The binder covered a patch of β-strands and adjoining loops, where a run of hydrophobic side chains lay among several arginines and next to a glycine-rich segment. This surface belonged to the target, the mitochondrial-like single-stranded DNA-binding protein of Branchiostoma.

Target sequence: MFGRALRSSVFQLQRGLLRCEGMSEQATNFPLKEKSVNQVTLLGRVGQDPQLRGGIGTRSVTVFSMATNERWQGEDGPMEKTTWHRIAVFQPGLRDLALQYIRKGHRVYLTGKIDTTMYEGQRITSVIADSIIFLSKEGARDDTEEQDDM

Starting design, a three-helix minibinder of 66 residues: SFSDEEDREFFIMYAAYAIRDIRNGKASIEEVKEEFKDFVPPENREEALAIIEKMIREYEEEKAAQ

The predicted pose of the binder on its target:
């Protein structure tokens, strides 16, 4: 025999009270101590050869665009969408590798974080890459093979 | 002035990351104000300077307010 009704109420109270006591340090109102997750994973194709931008000798960034495609069934039939992502690579080693090995049309798998800058009411969103896997392995440096003939 | 909106948006992103480097002690304000001129064409430099100076002022106000 189980007194489930009573024990269920007790379990809920214990769980709730533990949260309250665990938040005693938050009585100092430090909301900035909360942990967050900002992580994105993209697999797609590069839209243009990467560019190195930035200052002399210390701060530079490799930038490129990357397309991902989505398809789904909408109420009015099949739908599809191509989304272009602005990719920025600040980490020095990865920055240089991206500049050297990525070319227009290559497939790239990357992870990173979303960064949004607000300027005068405008949102500018980039993906800051933390890791990149270069999936195109067949003479990836040969731009003469890219033809506008689908 | 920037005539290409993508160039302007890229510069804004660059400026935001330059401010982050200042905040983290990886760059000085003077370095940041000088560096962008090396890669921003003359026709865009006035607007670029306005953008980055505004971001620097906002950073300095935040720092003063703690």

All structures were predicted, and each outcome came from comparing computed interface scores rather than from measurement.

Helix 1 of the binder supplied most of the starting interface. Its Glu5, Arg8 and Glu9 hydrogen-bonded to target Gln122, while its Phe10, Ile12, Met13, Ala16 and Tyr17 lay across the sheet and its margin. Helix 2 reached the loop carrying target Gly54, Gly55 and Arg59, and helix 3 rested against target Tyr119. Every mutation was made in the binder, and each mutant was compared with its parent, the best design up to that point.

A18D placed a carboxylate in helix 1, where Ala18 had only grazed target Arg59. Predicted affinity was essentially unchanged, and the mutation was not kept. Asp18 formed a salt bridge with that arginine, but the binder shifted, gaining ion pairs with target Arg53 while losing packing on target Ala88 and Thr117. The gains and losses may have cancelled.

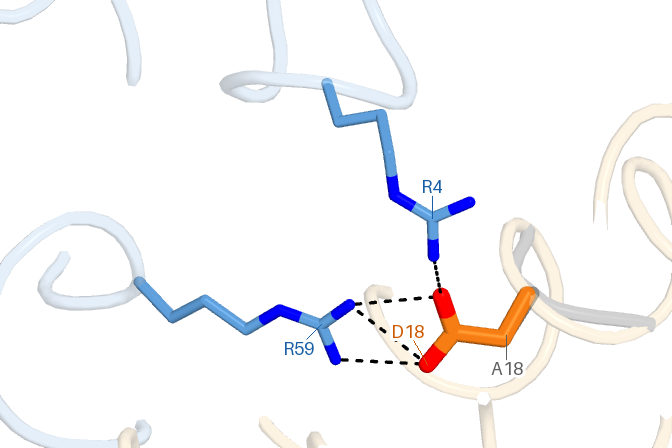
A18D near target Arg4 and Arg59 (blue), with the old side chain in gray, the new one in orange and the parent laid onto the mutant's pose. Only one of the repeated predictions is pictured each time, with dashes for its possible hydrogen bonds; the text follows the consensus of the predictions, so the two can differ.

A16L/D21E/D38N/M55L altered all three helices. Ala16 had touched target Thr117, Asp21 had paired with target Arg59, Met55 had met target Tyr119, and Asp38 had no regular partner. Computed binding went down sharply, and the parent stayed. The mutant could not be placed reliably on the target. Crowding by the larger Leu16 was one possible cause, though no mutation was tested alone.

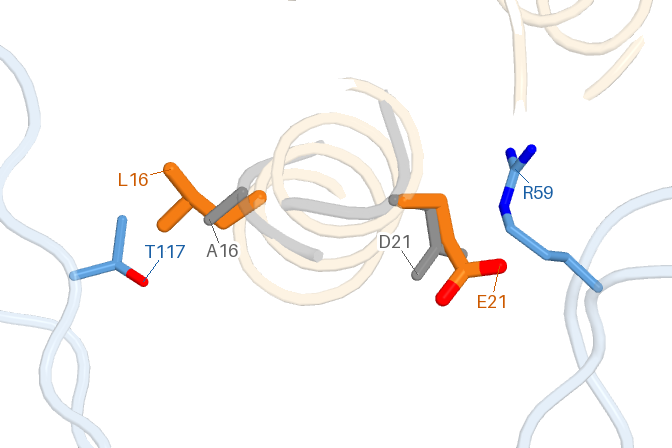
A16L and D21E with target Arg59 and Thr117, the mutant overlaid on the parent's pose.

R8N shortened the helix 1 arginine that hydrogen-bonded to target Gln122. The mutant was predicted to bind more weakly and was discarded. Its position on the target was uncertain. Asparagine can also form hydrogen bonds, but it probably lacked the reach to replace this one.

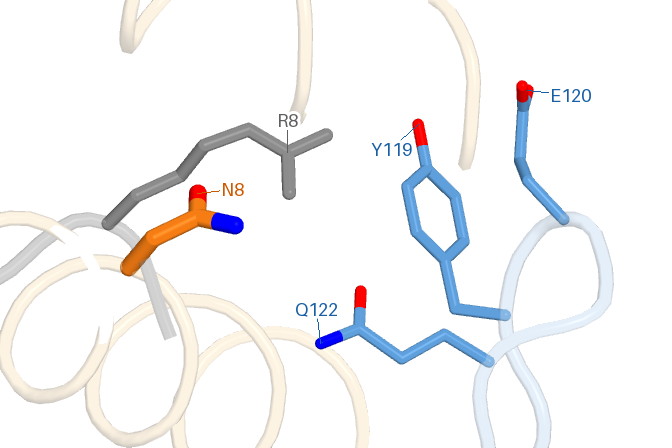
R8N beside target Tyr119, Glu120 and Gln122.

E35K reversed the charge of a helix 2 glutamate that formed a salt bridge with target Arg59. The modelled interaction was about as strong as before, so the parent was retained. Lys35 merely brushed target Gly57, and in a shifted pose binder Met13 reached target Phe90. The salt bridge appeared either dispensable or compensated by the rearrangement.

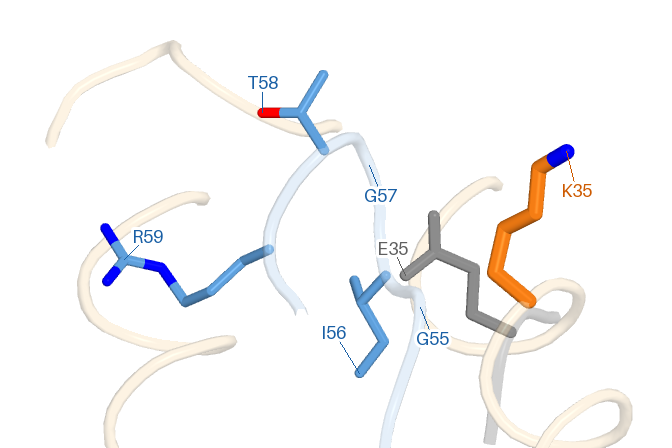
E35K alongside the target loop from Gly55 to Arg59.

S3K changed a loop serine near the binder's N-terminus that had no consistent contact with the target. Computed binding stayed level, and the mutation was not adopted. The lysine found no partner either, as might be expected outside the interface.

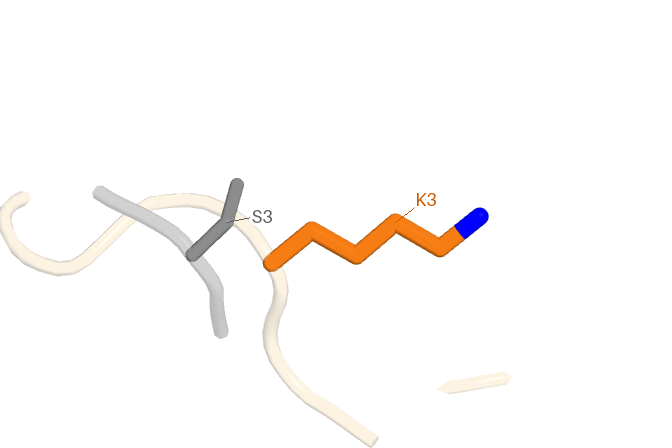
S3K, with no target residue near enough to be drawn.

I12L exchanged one isomer for another in helix 1, where Ile12 lay against target Tyr119 and Ile124. Predicted affinity was far lower, and isoleucine was retained. No dependable pose emerged. Since the two side chains share their size and hydrophobicity, the site seemed to depend on shape, and in particular on where the side chain branched.

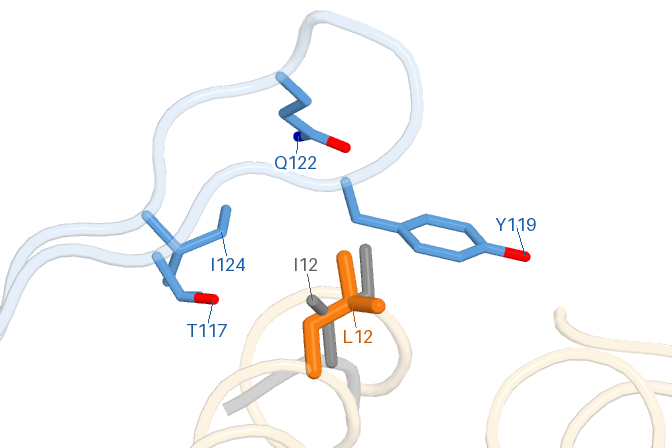
I12L among target Thr117, Tyr119, Gln122 and Ile124.

F10D put a small acid in place of the helix 1 phenylalanine that rested on target Arg53, Val61 and Val63. The mutant was predicted to bind more tightly and became the parent. Asp10 formed salt bridges with target Arg53 and Arg86, suggesting that a compact carboxylate suited the space between these arginines better than a bulky ring. Changes elsewhere may also have helped: binder Met13 gained target Phe90, and binder Arg20 traded its proximity to the like-charged target Lys113 for a salt bridge with target Asp115.

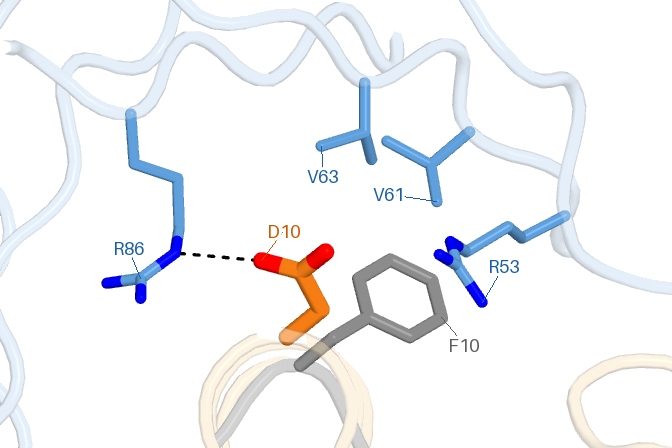
F10D with target Arg53, Val61, Val63 and Arg86.

Y17H introduced a smaller ring further along helix 1, where Tyr17 leaned on target Phe90. Computed binding went up, and the mutation was carried forward with F10D. His17 kept that contact and also touched target Ile128, so the imidazole may have settled more closely against this hydrophobic pair.

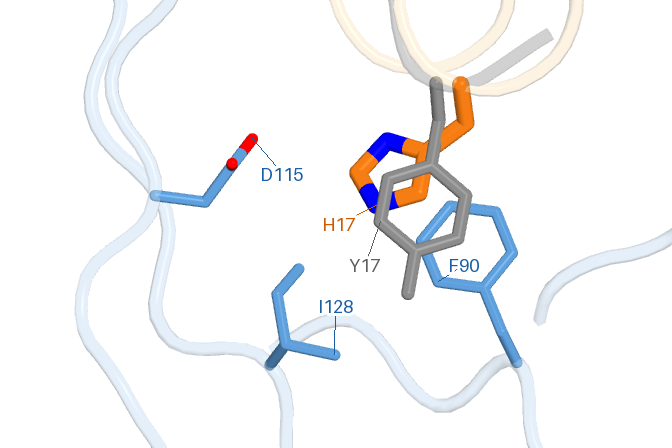
Y17H near target Phe90, Asp115 and Ile128.

D10L/A18L/D21E/D38Y addressed residues facing the target's arginines and glycine-rich loop. Asp10 had bridged target Arg53 and Arg86, Ala18 had grazed target Arg59, Asp21 had paired with that same arginine, and Asp38 now lay on target Gly54 and Gly55. The modelled interaction got stronger, and all four mutations passed into the parent.

Leu10 gave up the salt bridges but packed against target Val63 and Arg86. Leu18 and Glu21 both lay along target Arg59, the glutamate preserving the ion pair, and Tyr38 covered the two glycines. Binder Tyr14 also gained a hydrogen bond to the backbone of target Arg59, and the backbone of binder Phe39 gained one to target Arg53. Arginine offers an aliphatic stem as well as a charge, and glycine leaves the backbone open to a flat ring, so better packing was a plausible reason, although no single mutation could be credited.

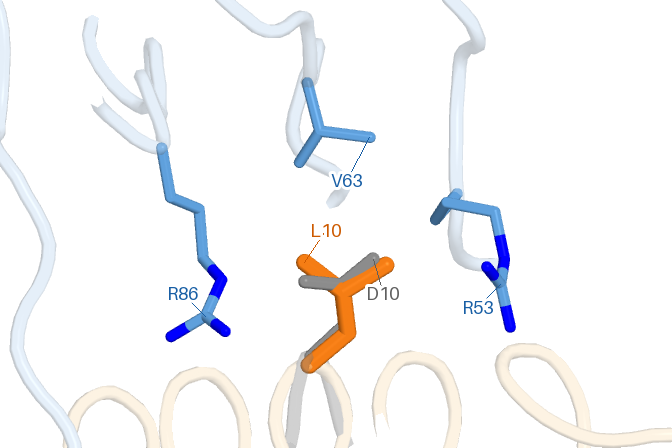
D10L with target Arg53, Val63 and Arg86.

I51M substituted a flexible, unbranched chain for the helix 3 isoleucine that touched target Tyr119. The mutant was markedly inferior by the score and was set aside. Met51 still met the tyrosine, but binder Leu10 lost its packing and binder Glu9 its hydrogen bond to target Gln122, despite new contacts from binder Tyr14 and Phe39. Ile51 may therefore have helped to position helix 1.

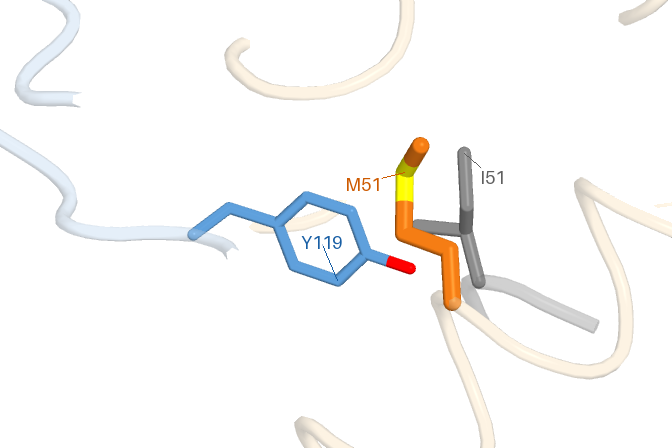
I51M against target Tyr119.

I12N brought a polar amide to the position where Ile12 now contacted target Thr117, Tyr119 and Ile124. The modelled interaction got much weaker, and the parent was kept. The prediction did not settle on a binding mode. Asparagine presumably matched neither the shape nor the largely nonpolar character of a site where even leucine had been unfavorable.

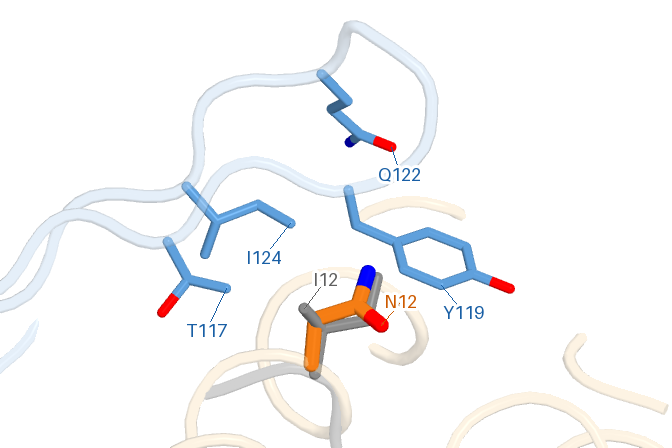
I12N with target Thr117, Tyr119, Gln122 and Ile124, the mutant overlaid on the parent's pose.

L18F enlarged the helix 1 leucine lying along target Arg59. Predicted affinity was lower, so leucine remained. Phe18 still touched the arginine, but binder Glu21 no longer packed against it, which suggested that the rigid ring interfered with its neighbor's fit.

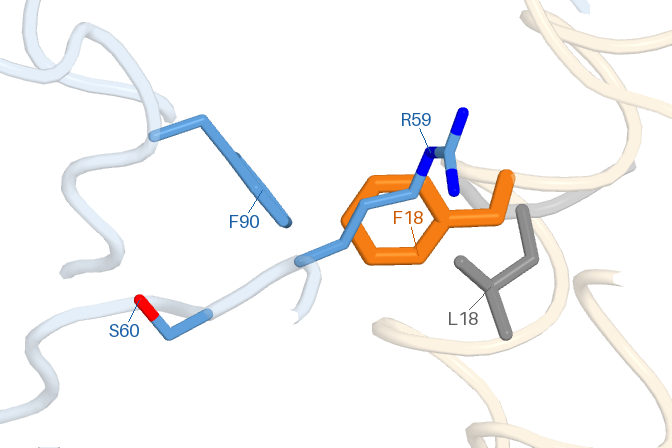
L18F near target Arg59, Ser60 and Phe90, the parent overlaid on the mutant's pose.

Y14D/H17Q/F39E/I51V replaced three rings and shortened an isoleucine. Tyr14 had bonded to the backbone of target Arg59, while His17, Phe39 and Ile51 had rested on target Phe90, Arg53 and Tyr119, respectively. The mutant was predicted to bind far more weakly and was dropped. It had no trustworthy pose from which to read contacts. Loss of packing surface on all three helices was a likely cause, but the contributions could not be separated.

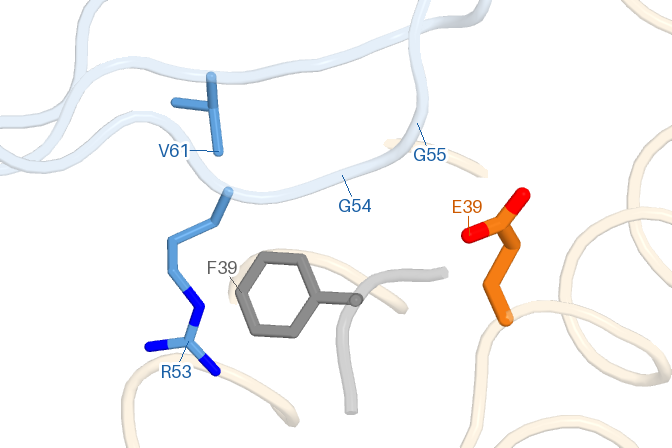
F39E with target Arg53, Gly54, Gly55 and Val61, the mutant overlaid on the parent's pose.

E58K reversed a charge in helix 3, where Glu58 had no stable partner on the target. The mutant was comparable by the score and did not replace the parent. Lys58 likewise stayed clear of the target, and a new salt bridge between binder Lys54 and target Glu120 brought no evident benefit, perhaps because exposed ion pairs often contribute little.

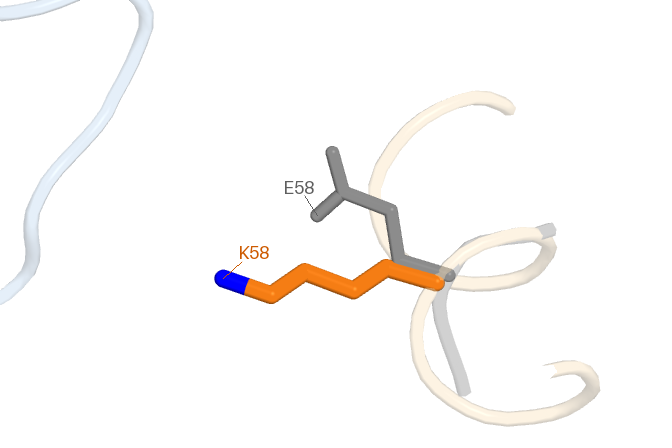
E58K, with no target residue within drawing range.

H17R put a long, basic side chain in place of the histidine on target Phe90. Computed binding went down, and histidine was retained. Arg17 kept the contact, but binder Met13 lost target Ala88, and binder Leu18 and Glu31 lost their interactions with target Arg59. The added length or charge may have unsettled that target arginine.

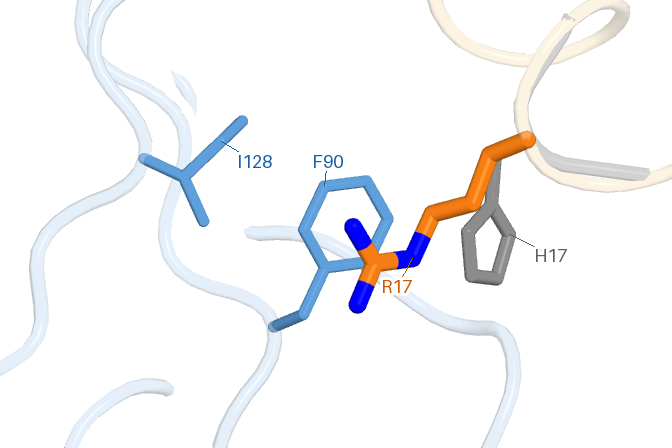
H17R beside target Phe90 and Ile128, the parent overlaid on the mutant's pose.

R8D/E9G/E35P/K54R changed four charged residues. Arg8 and Glu9 had bonded to target Gln122, with Glu9 also engaging target Arg86 and Ile124; Glu35 had met target Thr58 and Arg59, and Lys54 had lain on target Tyr119. Predicted affinity was much lower, and none of the mutations was kept. In a shifted pose, Asp8 and Gly9 scarcely reached the target, Pro35 touched target Arg59, and Arg54 moved to target Phe11. Dismantling the hydrogen bonds around target Gln122 probably mattered, and glycine and proline both tend to destabilize helices, but these effects were confounded.

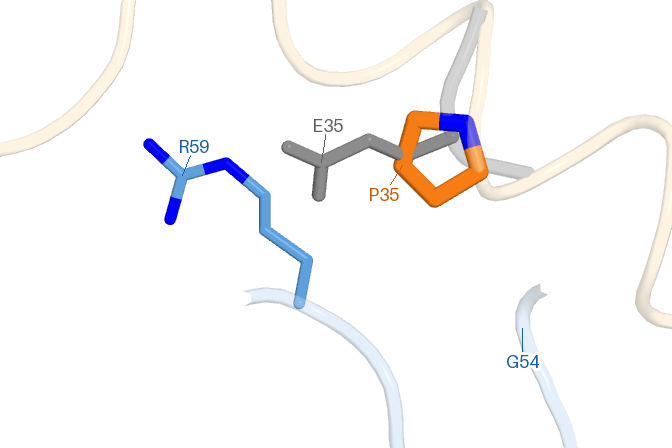
E35P with target Gly54 and Arg59, the parent overlaid on the mutant's pose.

E21Y exchanged the helix 1 glutamate, which both packed and paired with target Arg59, for an aromatic residue. The modelled interaction got weaker, and the parent stood. Tyr21 preserved the packing without the salt bridge, implying that the negative charge was useful here.

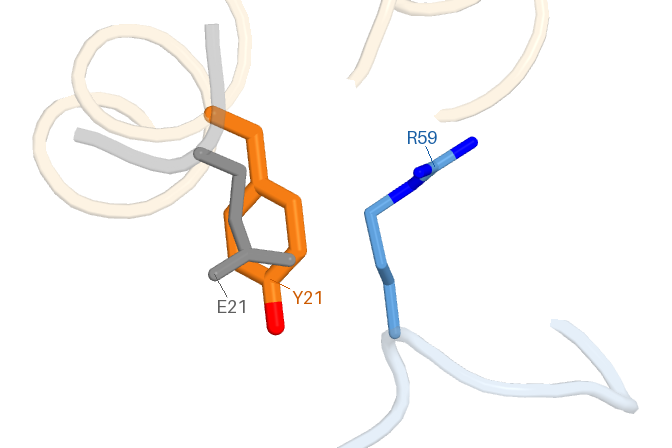
E21Y next to target Arg59.

E35I made a hydrophobic residue of the helix 2 glutamate that touched target Thr58 and paired with target Arg59. Predicted affinity hardly moved, and glutamate stayed. Ile35 packed against both target residues, while binder Glu6 gained a salt bridge with target Arg86. Together with E35K, this suggested that the charge at position 35 mattered less than that at position 21.

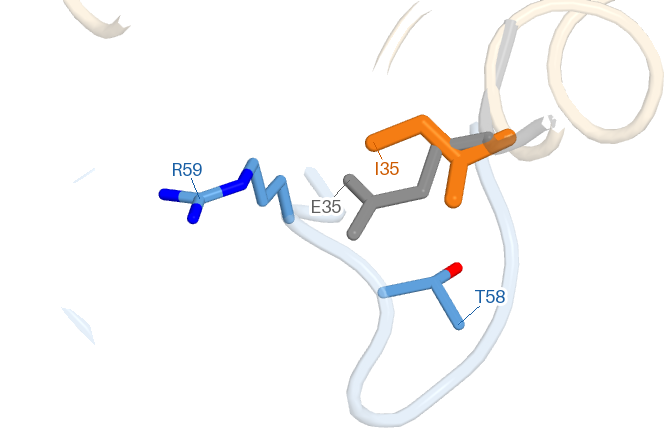
E35I with target Thr58 and Arg59.

Y14N/Y38T/F39W/I51M combined the earlier helix 3 mutation with changes to three aromatic residues. Tyr14 had bonded to the backbone of target Arg59, Tyr38 had covered target Gly54 and Gly55, Phe39 had held target Arg53, and Ile51 had met target Tyr119. The mutant was far inferior by the score and was rejected. Asn14 and Thr38 made only glancing contacts, Trp39 lay on target Gly54 instead of the arginine, and Met51 stayed on the tyrosine. Because I51M alone had caused a large decline, the cost of the other mutations remained unclear.

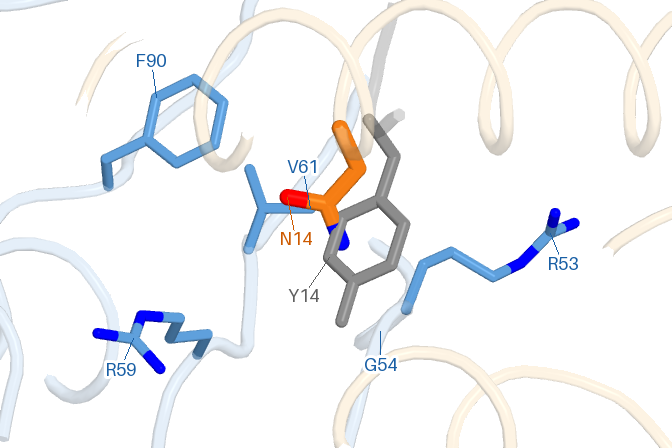
Y14N among target Arg53, Gly54, Arg59, Val61 and Phe90.

The best design overall was thus the parent produced by D10L/A18L/D21E/D38Y. It differed from the starting design by F10L/Y17H/A18L/D21E/D38Y, had a confidently modelled interface, and was predicted to bind far more tightly.

Final sequence: SFSDEEDRELFIMYAAHLIREIRNGKASIEEVKEEFKYFVPPENREEALAIIEKMIREYEEEKAAQ

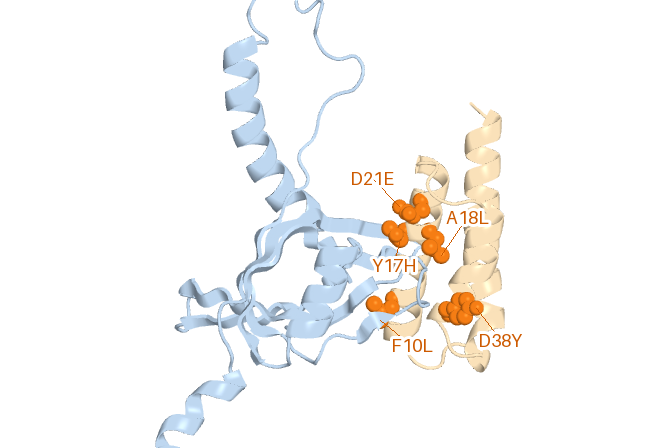
The final complex, with the target in pale blue, the binder in pale orange and the side chains that differ from the start as orange spheres.

Taken together, the predictions favored a binder whose first helix fitted the sheet closely. Isoleucine was preferred at binder positions 12 and 51, both against target Tyr119, and even conservative replacements were costly. Binder Glu5, Arg8 and Glu9 supplied the hydrogen bonds to target Gln122, with a long side chain apparently needed at position 8. At position 17, facing target Phe90, histidine outperformed the larger tyrosine and arginine. Position 10 did better with something smaller than phenylalanine, either an aspartate pairing with target Arg53 and Arg86 or, alongside other mutations, a leucine packing on target Val63 and Arg86.

Around target Arg59, the favored arrangement combined packing and charge: leucine at binder position 18, an acid at 21, and Tyr14 bonded to the target backbone. Binder Tyr38 and Phe39 covered the target's glycine-rich loop and Arg53, although none of these three aromatic residues was tested alone. Binder positions 3, 35 and 58 tolerated the single mutations tried, and an added salt bridge did not by itself ensure higher predicted affinity. The predictions argued against bulky rings at positions 18 and 21, against altered branching at 12 and 51, and against stripping several packing or hydrogen-bonding side chains at once.